Client: A cysteine stands out in this largely helical site on the Hpt domain-containing protein from Aureimonas ureilytica. How does my nanobody meet it?

The target: MKMSSCSQDLPVFDRTILLTNCGGDETLVGEIEGLLLAQLSVARRSLREVAPDERMGIAHALKGTARSCGALRLGDLAARLEGEPEAEENVASVTEAILSLEETLRADLACVTGAG

The starting nanobody, numbered sequentially rather than by an antibody scheme: QVQLVESGGGSVQAGGSLRLSCAASGKNLNFYAFGWFRQAPGKEREGVAALIPVFGTTYYADSVKGRFTVSLDNAKNTVYLQMNSLKPEDTALYYCAAGRPRKLGLLGPGEVDYWGQGTQVTVSA

Consultant: All structures and binding effects here are computed predictions, not experimental measurements. That cysteine, target Cys22, touches the binder's CDR1 residues Asn28 and Phe31. In CDR2, Phe55 lies against a mostly hydrophobic patch, while CDR3 reaches target Leu35 and the acidic Asp25 and Glu31.

Client: What does Val54→Asn do in CDR2?

Consultant: It is predicted to be strongly deleterious, leaving no reliable pose. Val54 hydrogen-bonds to target Thr65 through its backbone, which asparagine also has, so that contact alone doesn't explain the loss.

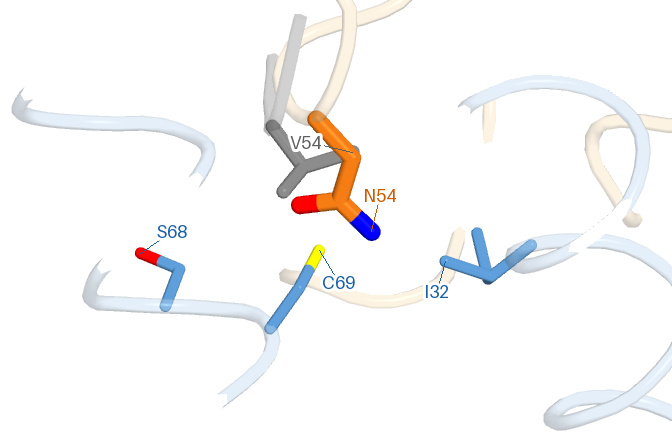
Val54→Asn overlaid on the earlier pose near target Ile32, Ser68 and Cys69, with the old side chain gray, the new orange and the target blue. Each close-up shows one of several predicted models, with close polar atoms joined by dashes; only those that persist from model to model count as bonds in the text.

Client: And Asn28→Gln?

Consultant: The calculation finds it neutral. Asparagine rests on target Cys22, whereas the longer glutamine only grazes Asn21 and Gly23, suggesting that the original contact matters little. The starting design remains the current lead.

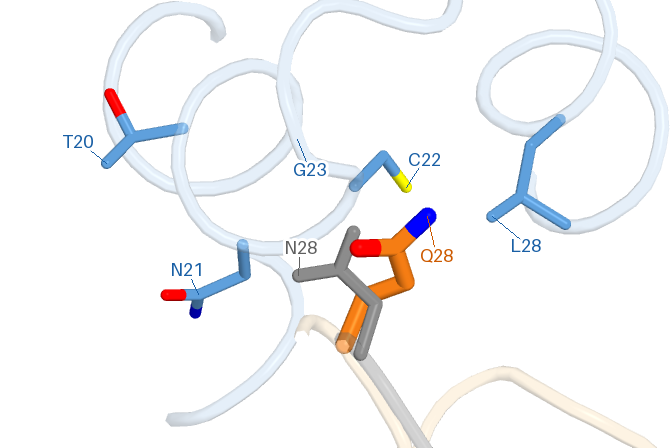
Asn28→Gln beside target Asn21, Cys22 and Gly23.

Client: How about Phe55→Leu/Arg100→Asn/Pro101→Asn/Leu104→Trp?

Consultant: This candidate is far less likely to bind, by the model, and has no dependable placement. Phe55 ordinarily covers target Ile32, Leu35, Leu36, Gln39 and Thr65, and Arg100 forms salt bridges with Asp25 and Glu31. Losing the ring and the charge could both hurt, but the four mutations cannot be separated.

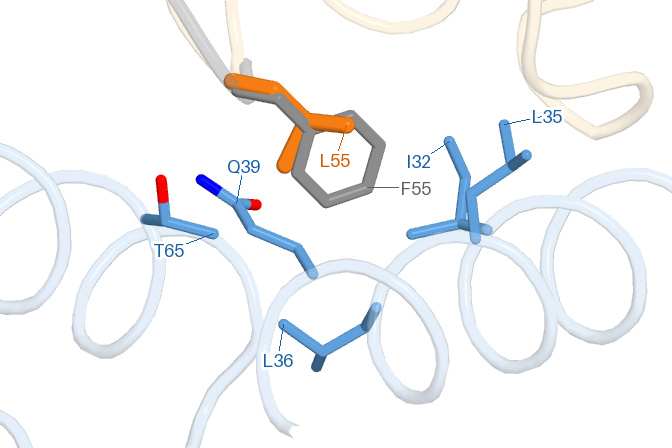
Phe55→Leu overlaid on the earlier pose near target Ile32, Leu35 and Leu36.

Client: What about Leu104→Arg in CDR3?

Consultant: Predicted affinity is higher, making this the current lead. Leucine sits against target Leu35 and Ala38, while arginine merely brushes Leu35 and Gln39. Elsewhere, binder Asn28 gains a hydrogen bond to the backbone of target Thr20. That may contribute, since the local contacts don't explain the gain.

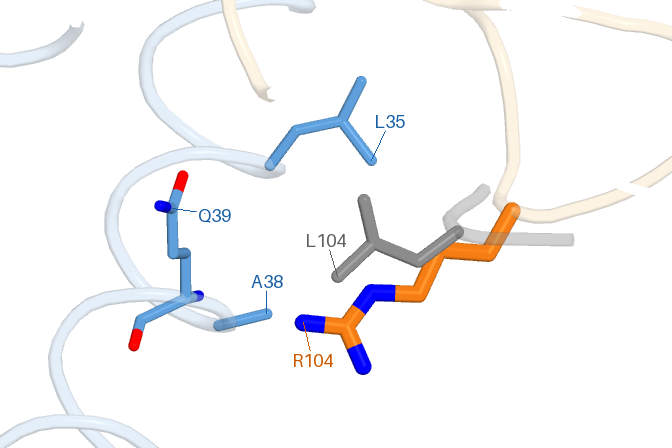
Leu104→Arg beside target Leu35, Ala38 and Gln39.

Client: How does Asn28→Lys/Phe31→Pro/Phe55→Val/Arg102→Leu fare?

Consultant: It is heavily disfavored by the calculation, with no trustworthy pose. Both phenylalanines go, including Phe31, which nestles among target Leu18, Asn21, Cys22, Ile32, Ser68 and Cys69. Smaller side chains probably cannot fill that space, though no single mutation can be blamed.

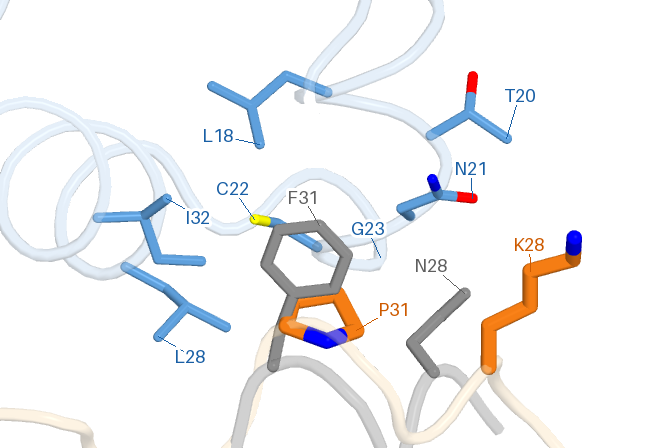
Phe31→Pro and Asn28→Lys near target Leu18, Asn21, Cys22 and Ile32.

Client: And Tyr32→His/Arg104→Phe/Gly108→Gln?

Consultant: Together they are predicted to be beneficial, and all three enter the current lead. Phe104 settles against target Leu35 and Gln39, which arginine only skimmed, and a ring suits that leucine's nonpolar surface. Binder Arg100 picks up target Leu28, while Asn28 loses its hydrogen bonds to the target backbone. Binder positions 32 and 108 make no lasting contact before or after, but may still share the credit.

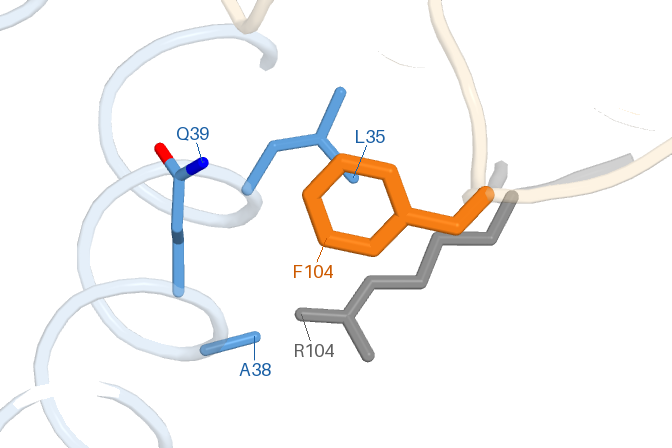
Arg104→Phe beside target Leu35, Ala38 and Gln39.

Client: What happens with Asn28→Gly/His32→Tyr/Thr57→Ser/Lys103→Arg?

Consultant: The model makes this candidate more likely to bind, so it becomes the current lead. The restored Tyr32 now meets target Leu28, as does binder Phe31. Gly28 touches the target only lightly, and perhaps makes room for CDR1 to settle. Ser57 has no persistent contact, and Arg103 grazes target Leu35 as lysine did. The gain comes despite Arg100 losing target Glu31 and Pro101 losing Leu28, and belongs to the set as a whole.

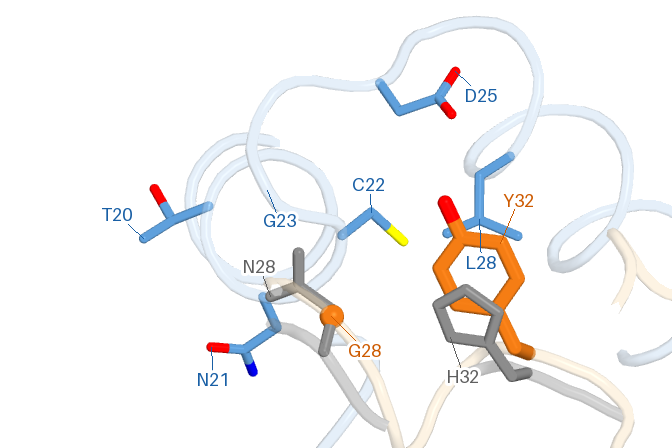
Asn28→Gly and His32→Tyr near target Asn21, Cys22 and Leu28.

Client: How about Phe31→Leu/Val54→Leu/Arg103→Leu?

Consultant: Predicted affinity is much lower, and the pose becomes uncertain. Leucine offers less surface than Phe31 in its hydrophobic niche, and branches differently from Val54 near target Thr65. Either could matter, as could removing Arg103's charge.

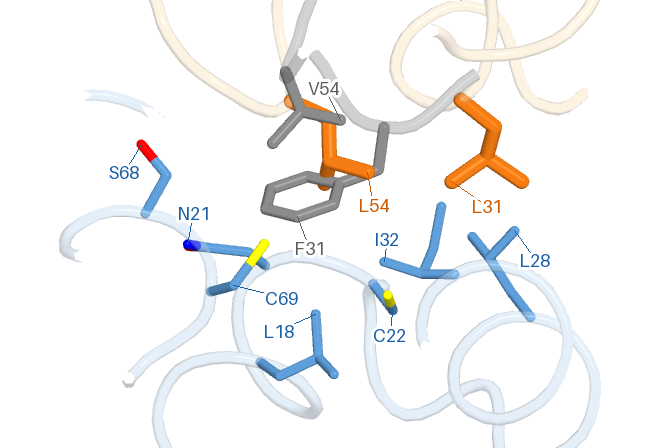
Phe31→Leu and Val54→Leu near target Leu18, Cys22, Ile32 and Ser68.

Client: And Phe31→Tyr/Val54→Pro/Arg100→Trp?

Consultant: The combination is predicted to be very harmful, with no credible pose. Tyrosine brings a hydroxyl into largely nonpolar surroundings, proline constrains the backbone that bonds to target Thr65, and tryptophan cannot form a salt bridge with Asp25. Their individual costs are unknown.

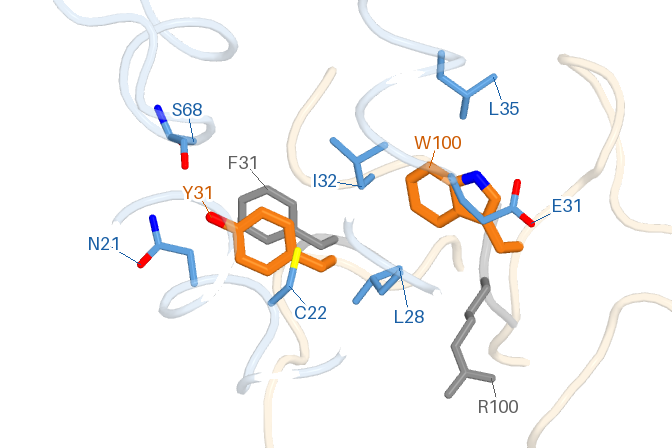
Phe31→Tyr and Arg100→Trp overlaid on the earlier pose near target Cys22, Leu28, Glu31 and Ile32.

Client: What does Phe104→Trp do?

Consultant: The calculation disfavors it. Tryptophan keeps phenylalanine's contact with target Leu35 and adds Gln39, while binder Pro101 regains target Leu28. The contacts don't account for the decline, and show that touching more of the target need not help.

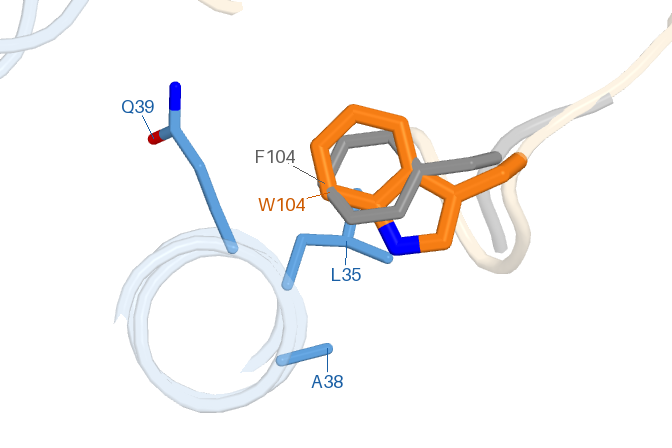
Phe104→Trp beside target Leu35, Ala38 and Gln39.

Client: What about Val54→Met/Pro101→Trp/Arg103→Ile/Phe104→Ala?

Consultant: Binding becomes far less likely, by the model, which finds no convincing placement. Pro101 and Phe104 both rest on target Leu35. Enlarging one while shrinking the other may spoil that fit, but the other two mutations could also be responsible.

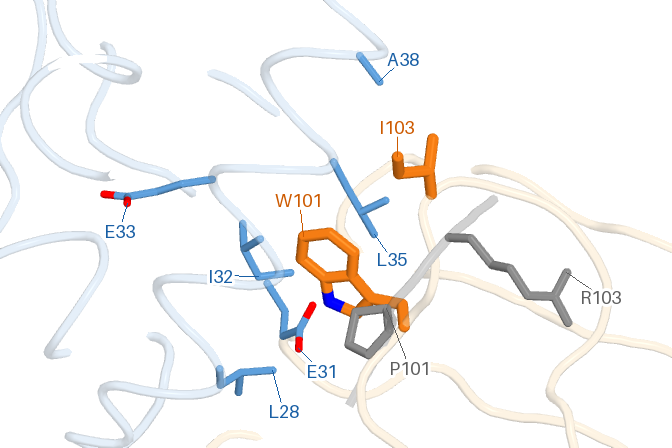
Pro101→Trp and Arg103→Ile overlaid on the earlier pose near target Leu28, Ile32 and Leu35.

Client: And Phe31→Leu alone?

Consultant: It is predicted to be severely deleterious. Leucine still reaches target Asn21, Cys22 and Ile32, but loses Leu18, Leu28 and Ser68. Binder Phe55 also slips off target Ile32, and new contacts from Val54, Arg100 and Pro101 do not compensate. Hydrophobicity alone seems insufficient, so the ring's size and flat shape probably matter.

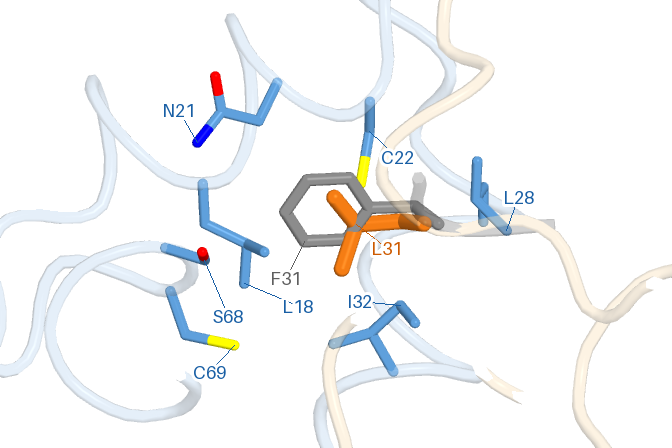
Phe31→Leu among target Leu18, Asn21, Cys22, Leu28, Ile32 and Ser68.

Client: How does Arg103→Trp fare?

Consultant: Predicted affinity drops sharply. Both side chains make only glancing contact with target Leu35, so the contacts offer no explanation. An effect of charge or of CDR3 shape is possible.

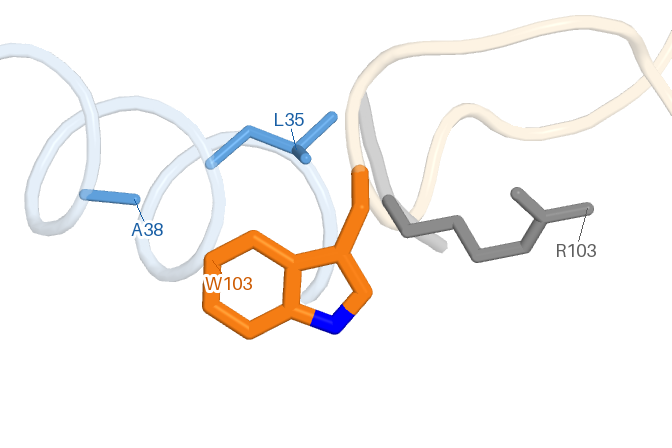
Arg103→Trp beside target Leu35 and Ala38.

Client: And Gly28→Asn/Pro101→Ile/Arg103→Lys/Phe104→Leu?

Consultant: This candidate is predicted to be harmful. Ile101 meets target Ile32 instead of Leu35, while Leu104 keeps Leu35 and Lys103 still grazes it. Asn28 leans on target Asn21, and Arg100 recovers its Glu31 salt bridge. However, Phe31 and Tyr32 both lose target Leu28. That fits the idea that glycine lets CDR1 settle, without isolating it.

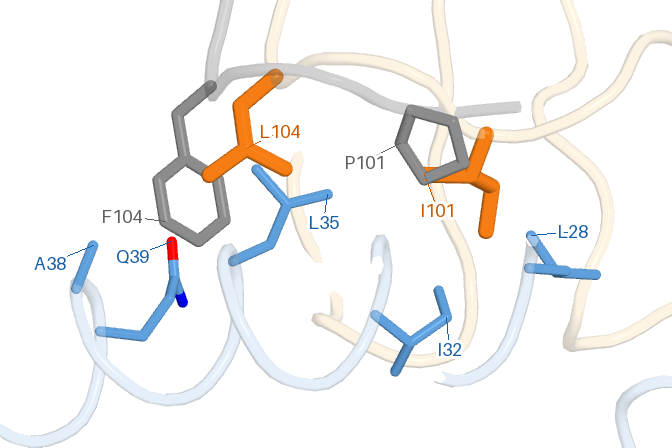
Pro101→Ile and Phe104→Leu near target Ile32, Leu35 and Ala38.

Client: What about Gly28→Asp/Tyr32→Lys/Phe55→Trp/Phe104→Pro?

Consultant: It is strongly disfavored by the calculation, and no reliable pose emerges. Charges arrive near target Leu28, a bulkier ring replaces Phe55, and the ring at 104 no longer covers Leu35. Any of these might disrupt the fit.

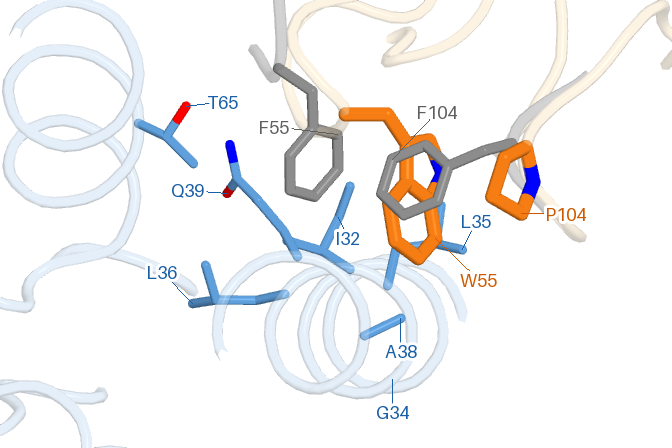
Phe55→Trp and Phe104→Pro overlaid on the earlier pose near target Ile32, Leu35, Gln39 and Thr65.

Client: Which design comes out best overall?

Consultant: The current lead, which carries Asn28→Gly/Thr57→Ser/Lys103→Arg/Leu104→Phe/Gly108→Gln relative to the start. Its predicted binding is far better, and its interface is modelled with confidence.

Its sequence: QVQLVESGGGSVQAGGSLRLSCAASGKGLNFYAFGWFRQAPGKEREGVAALIPVFGSTYYADSVKGRFTVSLDNAKNTVYLQMNSLKPEDTALYYCAAGRPRRFGLLQPGEVDYWGQGTQVTVSA

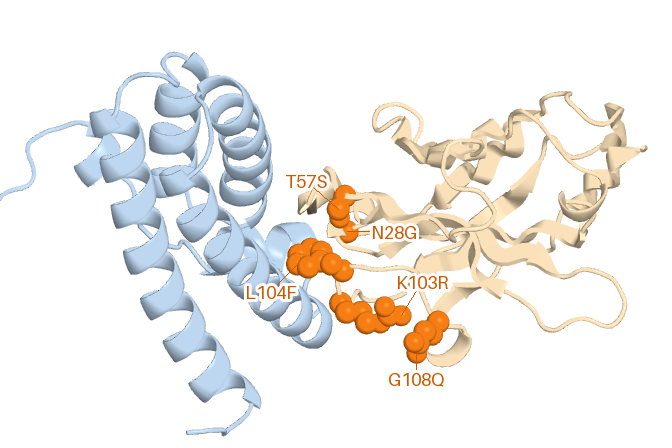
The whole final complex, with the target pale blue, the binder pale orange and side chains that differ from the start as orange spheres.

Client: So what does this target want from a binder?

Consultant: The predictions favor aromatic side chains against its hydrophobic surface. The clearest case is binder Phe31, among target Leu18, Cys22, Leu28 and Ile32. Phe55 spans target Ile32 to Gln39 and reaches Thr65, though it is never changed alone. Tyr32 covers target Leu28, perhaps helped by glycine at binder position 28, and Pro101 and Phe104 cover Leu35.

The favored design also keeps Val54's backbone bond to target Thr65, Arg100's salt bridge to Asp25, and a basic residue at binder position 103. The bridge to target Glu31 appears dispensable. The predictions argue against leucine at binder position 31, asparagine at 54, and tryptophan at 103 or 104.